Fitting a nanobody to a bacterial dehydratase

A histidine on a helix is the landmark of this site on a putative bacterial pterin-4-alpha-carbinolamine dehydratase. Beside it lie a histidine-bearing loop and an exposed strand. All structures and effects described here come from computation, not experiment.

Target: MTTADELRARHCTPQTQALPEARVAALLALLDGWQREGKAIVRTFSFPYYAATLGFVNRIAPMIHEQDHHPELTVTYNRCTVRYWTHSVDGGQGGLSENDFICAARIDALYREAL

Starting nanobody: QVQLVESGGGLVQPGGSLRLSCAASGSTSIVLFSGWYRQAPGKQRELVAHISSDGSTKYADSVKGRFTISRDNAKNTVYLQMNSLKPEDTAVYYCNEDLAKILNPSEGEIKIYPSWGQGTQVTVSS

Co-folded model of the target and the binder:
């Protein structure tokens, strides 16, 4: 599976091993606006005002809960920064798993629909 | 630091009812989503029900019509009313809430993160 649409269609499952760096690079290349930050991937989404920013949080939260894979979210008046990583991989050292990229792709689609 | 405390679990006969409660304690936090998950031995944890800040709810198919999630915002408490319980409902039930922490009030900056309770056992057995 090599497209963002195909990635988005997958479902999160428990993960125990971090992805190899080559796989991280390949999956990250499928996404626009996400960048590596340490053991995480991060994207900042922009909005015209606070209610729209919080509306985006409410829009993505059902997907986050249904996938049971939870990001860190930082919200300002006009921005929402989504930071995904997987705590459970590599014996709790953490890193990136397929789940991070599945959820990133799903959030991108939810953002496009809100535009 | 916000703590989530579950209560209301226990042993019940098939067809019985239980009401789970999850109370948030600590500093004032805004709750954006609340959910109940369950995990039976050897199984993947699954979402049972969730309620968003606008009051909308969603349920797993296996509990729809039998379970009701609700939230009392004044008490910072979320409930799961479980009716018509079956042996297949036997699991540890965890509450989860998406909580907001104020980082920088002058910029409206908040961090939203999941918080989890320790779990409460529900056992449905005759």
């Amino acid at each position: 599976m090599t497209t963002a649409d195909e990635l988005r269609a997958r479902h999160c499952t428990p993960q125990t091993q971090a992805l190899p760096e080559a796989r991280v690079a390949a999956l990250l290349a499928l996404l626009d606006g996400w960048q590596r930050e340490g053991k995480a991937i991060v994207r900042t989404f922009s909005f015209p005002y606070y209610a729209a920013t919080l509306g985006f949080v409410n829009r993505i939260a059902p997907m986050i809960h249904e996938q049971d894979h939870h990001p860190e979210l930082t919200v300002t008046y006009n921005r929402c920064t989504v930071r995904y990583w997987t705590h459970s991989v590599d014996g709790g050292q953490g890193g990136l798993s397929e789940n991070d990229f599945i959820c990133a792709a799903r959030i991108d689609a939810l953002y496009r629909e809100a535009l | 630091q916000v703590q989530l405390v579950e209560s209301g679990g226990g042993l019940v006969q098939p067809g019985g009812s239980l009401r789970l409660s999850c109370a948030a304690s600590g500093s004032t936090s805004i709750v954006l989503f609340s959910g109940w998950y369950r995990q039976a031995p050897g199984k993947q944890r699954e979402l049972v029900a969730h309620i968003s800040s606008d009051g909308s709810t969603k349920y797993a198919d296996s509990v729809k019509g039998r379970f009701t999630i609700s939230r009392d915002n004044a008490k910072n408490t979320v409930y799961l009313q479980m009716n018509s319980l079956k042996p297949e409902d036997t699991a540890v039930y965890y509450c989860n809430e998406d909580l907001a922490k104020i980082l920088n009030p002058s910029e409206g900056e908040i961090k939203i993160y999941p918080s989890w309770g320790q779990g409460t056992q529900v056992t449905v057995s005759s």

Numbering runs sequentially along each chain, not by an antibody scheme. The landmark, target H65, hydrogen-bonds with binder Y37, N96 and D98, while binder I110 and I112, in CDR3, pair backbones with target V75 and L73. The starting design is the current lead until a variant surpasses it.

The first mutation, S106I, replaces a CDR3 serine that grazes target Y77. The variant is predicted to bind far worse. The isoleucine finds no lasting partner, and binder W116 loses target H70. A branched, greasy side chain may disturb the loop's shape.

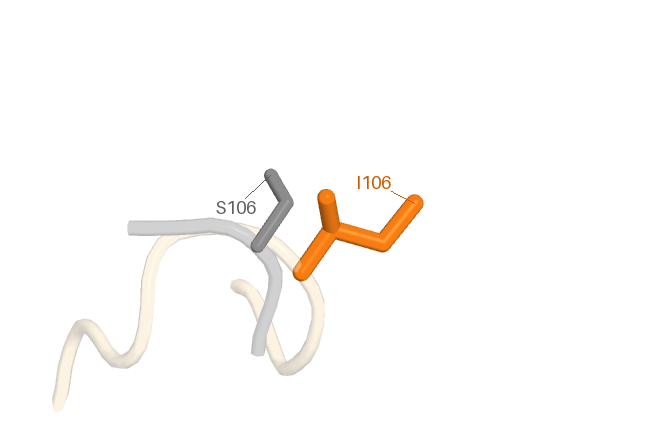
S106I, with no target residue near enough to draw; close-ups show old side chains gray, new ones orange and target residues blue. The close-ups each come from a single predicted structure, whose polar contacts are dashed; the text follows the consensus of the predictions, so the two can differ.

N96D and I110L together alter CDR3 residues that contact target H65 and V75, respectively. This binder is a weaker predicted hit than the current lead. Both positions keep their hydrogen bonds, but leucine loses the packing against V75. Either that loss or the added charge could be responsible.

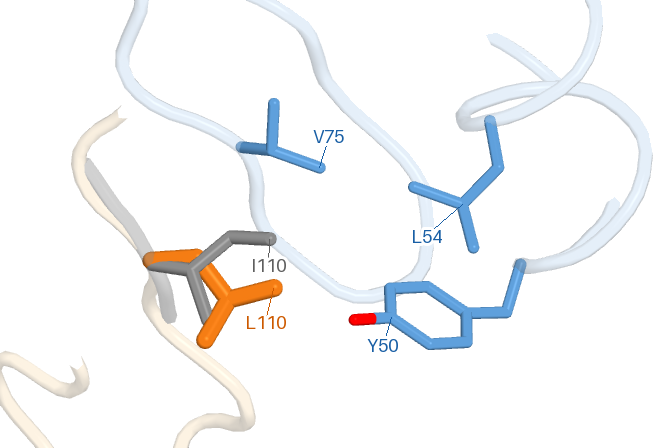
I110L beside target Y50, L54 and V75.

F33L removes a CDR1 ring resting against target A61, P62 and H65, while G108D replaces a CDR3 glycine skimming target Y50 and V75 to Y77. With both, the modelled binder holds the target much less firmly. It cannot be placed reliably, so the mutations' effects cannot be separated.

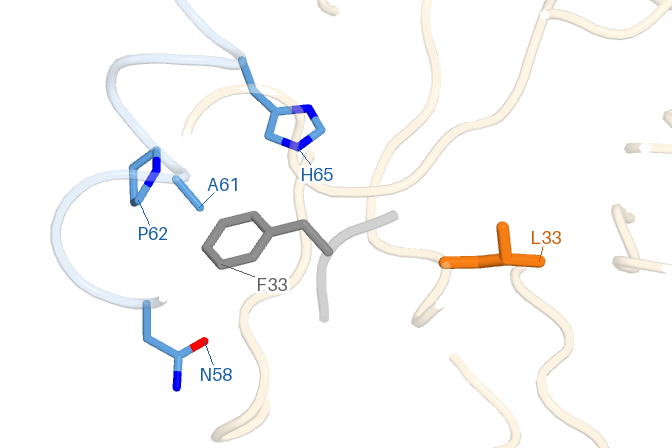
F33L laid onto the earlier design's pose, with target N58, A61, P62 and H65.

G108F alone puts a ring at that same glycine. The substitution is roughly neutral for predicted affinity and is not kept. Phenylalanine only brushes target V75, T76 and Y77, suggesting room for bulk but little to grip.

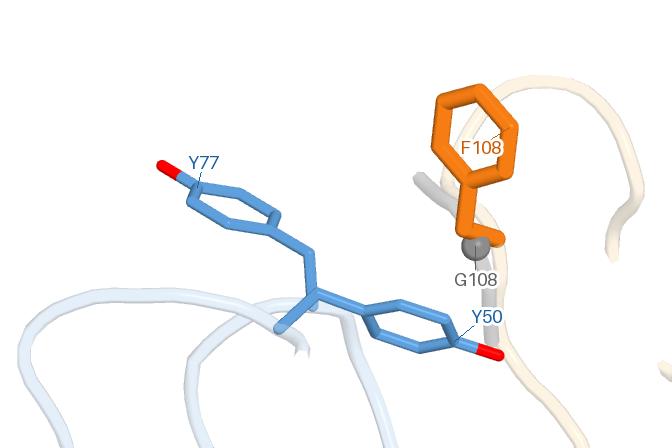
G108F near target Y50 and Y77.

I110Y and P114L change the CDR3 residues lying against target V75 and H70. Together they sharply reduce predicted binding, and no reliable arrangement emerges. Tyrosine may crowd the strand, or losing proline may loosen the loop.

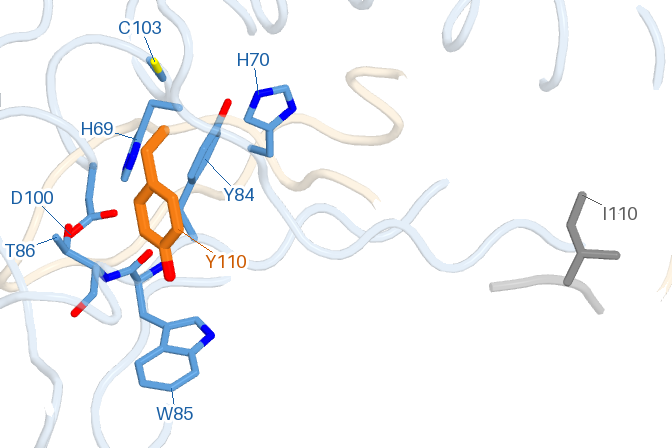
I110Y laid onto the earlier design's pose, with target residues including H69, H70 and W85.

L103P replaces a CDR3 leucine in glancing contact with target T74. The variant is expected to bind far worse. Proline makes no sustained contact, and binder E109 loses target T76. Proline restricts the backbone and lacks an amide hydrogen, so it may distort the loop.

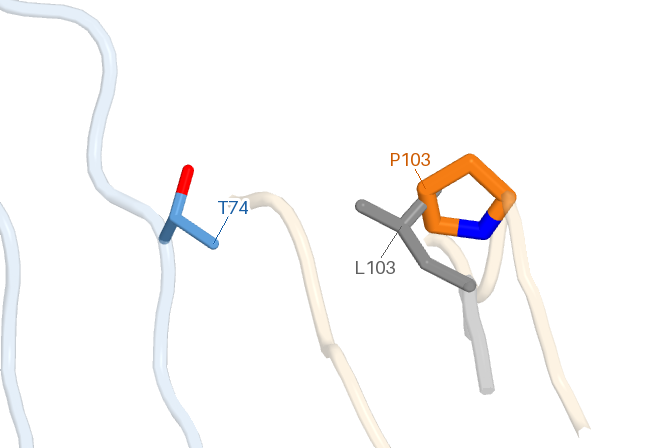
L103P near target T74.

G108A adds a methyl at the glycine near target Y77, and I110D puts a charge against target V75. The result is a much weaker predicted hit, with no dependable placement. Since position 108 tolerates phenylalanine, aspartate against a hydrophobic valine is the likelier cause, though it is not tested alone.

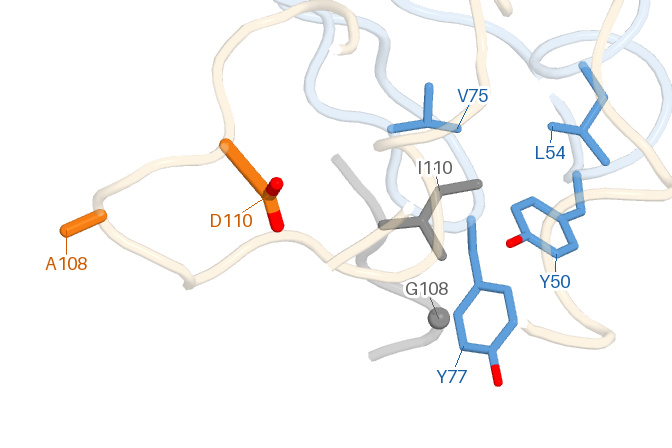
I110D and G108A laid onto the earlier design's pose, with target Y50, L54, V75 and Y77.

D98Y replaces the aspartate hydrogen-bonded to target H65, and L103I alters the leucine near target T74. With these, the binder is predicted to hold the target more firmly, and it becomes the current lead. Y98 nestles against target I64, H70 and P71 and hydrogen-bonds to H70, while I103 has no lasting contact. The contacts point toward tyrosine, but this pairing cannot assign credit.

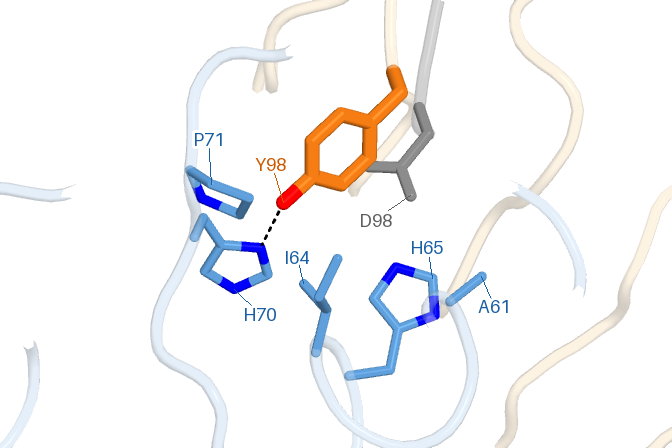
D98Y among target A61, I64, H65, H70 and P71.

Y98F removes only the hydroxyl from that tyrosine, the partner of target H70. The substitution greatly reduces predicted affinity. The ring still meets I64 and H70, but the hydrogen bond and the P71 contact disappear. The hydroxyl probably helps anchor the ring against the target's loop.

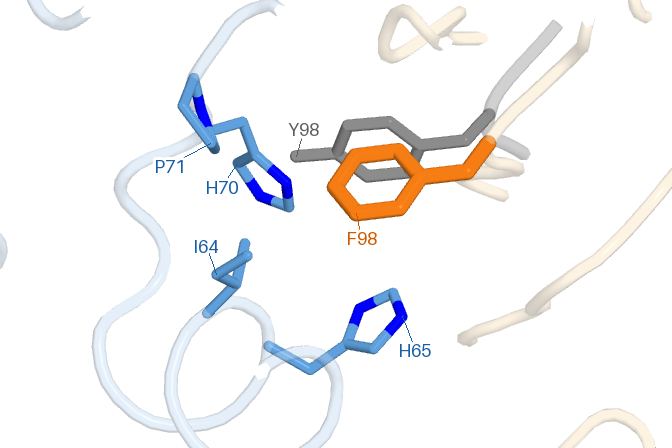
Y98F with target I64, H65, H70 and P71.

L32W and F33Y enlarge neighboring CDR1 residues: the leucine grazes target V57 and N58, and the phenylalanine now rests against A61 and H65. Their joint effect is to reduce predicted binding. W32 reaches target V57 and L73 and hydrogen-bonds to N58, and Y33 keeps its predecessor's contacts. However, binder Y37 loses packing against H65 and Y98 loses I64, suggesting a disturbed center.

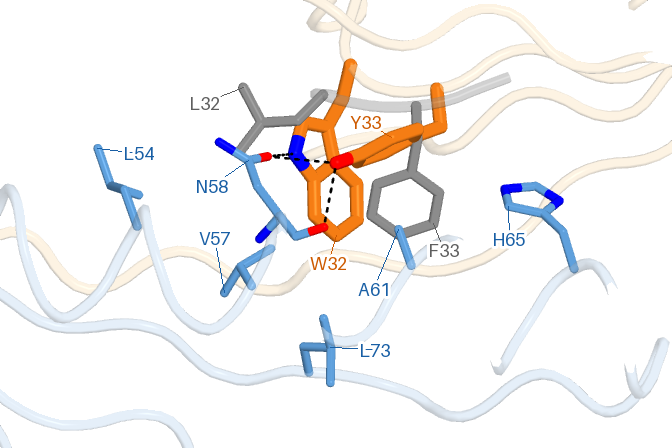
L32W and F33Y with target L54, V57, N58, A61, H65 and L73.

L32W alone replaces the leucine near target V57 and N58. This variant is predicted to bind better and becomes the current lead. Tryptophan now settles against target L54, plausibly covering hydrophobic surface beyond leucine's reach. The comparison implicates F33Y in the preceding loss, perhaps because its hydroxyl fits poorly there.

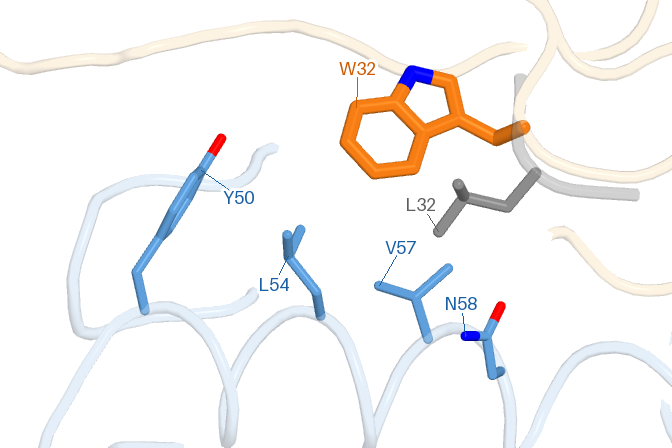
L32W beside target Y50, L54, V57 and N58.

F33L, now by itself, removes the ring against target A61 and H65. The binder is a much weaker predicted hit. Leucine keeps both contacts, but binder L47, H50 and K58 lose packing against target E66, A61 and P62, respectively. Phenylalanine's size and flat shape may seat the surrounding surface against the helix.

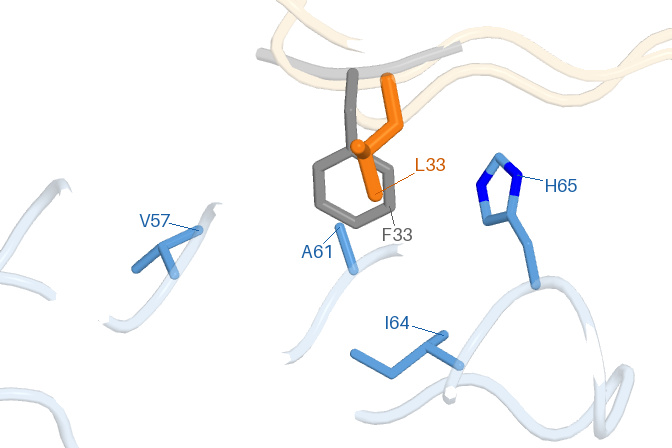
F33L with target V57, A61, I64 and H65.

Y98W enlarges the ring lying against target I64, H70 and P71. With it, the modelled binder holds the target less firmly. Tryptophan keeps I64 and a hydrogen bond to H70, and reaches A61, H65 and L73, but loses P71. Binder Y37 trades packing for hydrogen bonds, while binder L47 and H50 lose contacts. The larger ring probably displaces its neighbors, so new contacts need not mean a better fit.

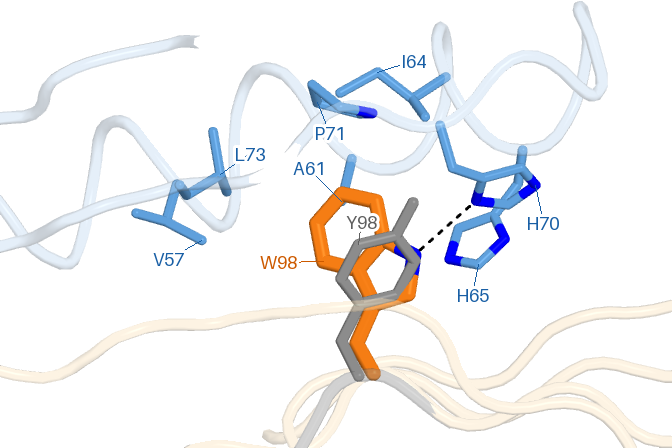
Y98W among target residues including I64, H65, H70, P71 and L73.

F33H makes the ring against target A61 and H65 polar, while Y98D restores aspartate in place of the tyrosine bonded to target H70. The substitutions greatly reduce predicted affinity, leaving no trustworthy model of the complex. Both sacrifice hydrophobic surface, and either could contribute.

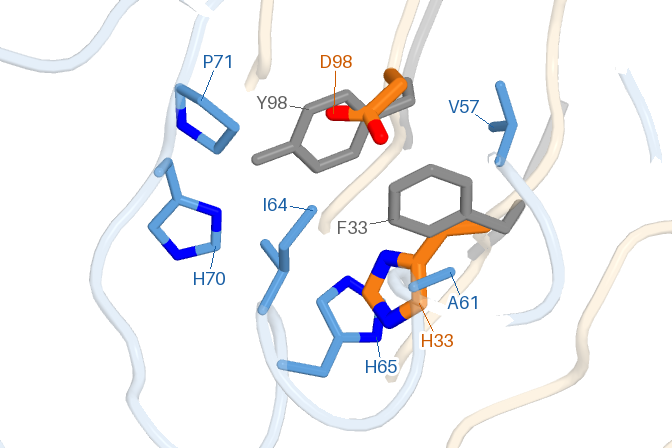
F33H and Y98D laid onto the earlier design's pose, with target residues including A61, H65 and H70.

E109K reverses the charge of a CDR3 residue lying against target T74 and T76. It leaves predicted binding about as it was and is not kept. Lysine retains both contacts, although binder K58 loses target P62. The uncharged threonines seem to accept a long side chain of either sign.

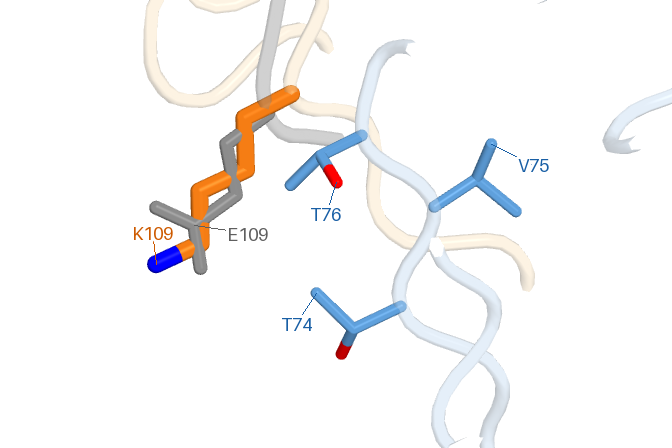
E109K beside target T74, V75 and T76.

The best design overall carries L32W, D98Y and L103I. It is predicted to bind far better than the start, with a confidently modelled interface.

Final nanobody: QVQLVESGGGLVQPGGSLRLSCAASGSTSIVWFSGWYRQAPGKQRELVAHISSDGSTKYADSVKGRFTISRDNAKNTVYLQMNSLKPEDTAVYYCNEYLAKIINPSEGEIKIYPSWGQGTQVTVSS

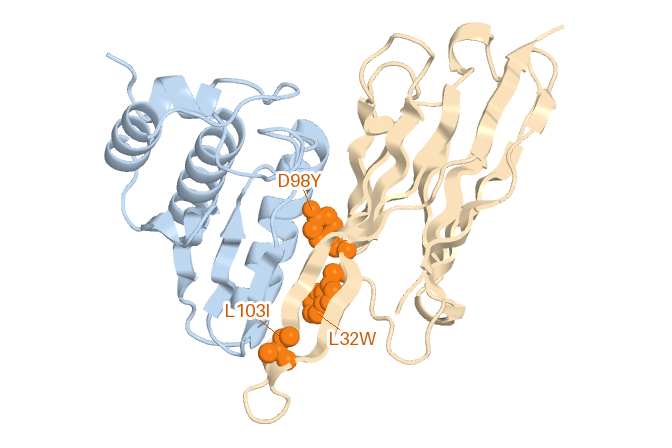
The final complex, with the target pale blue, the binder pale orange and side chains differing from the start as orange spheres.

The predictions favor well-fitted aromatic residues around the target's helix and adjoining loop. Binder position 33 prefers phenylalanine against target A61 and H65, position 32 gains from tryptophan against L54, and position 98 prefers tyrosine, which combines packing against I64 and P71 with a hydrogen bond to H70. Along the strand, the favored design keeps I110 and I112 paired with target V75 and L73. It also retains salt bridges from binder R45, K58 and K111 to target D68, E66 and E72, although these go untested.

Binder positions 108 and 109 appear more forgiving. The predictions discourage leucine or tyrosine at 33, phenylalanine or tryptophan at 98 and, less certainly, replacing I110. They also disfavor proline at 103 and isoleucine at 106, where residues that scarcely meet the target may still shape the loop that does.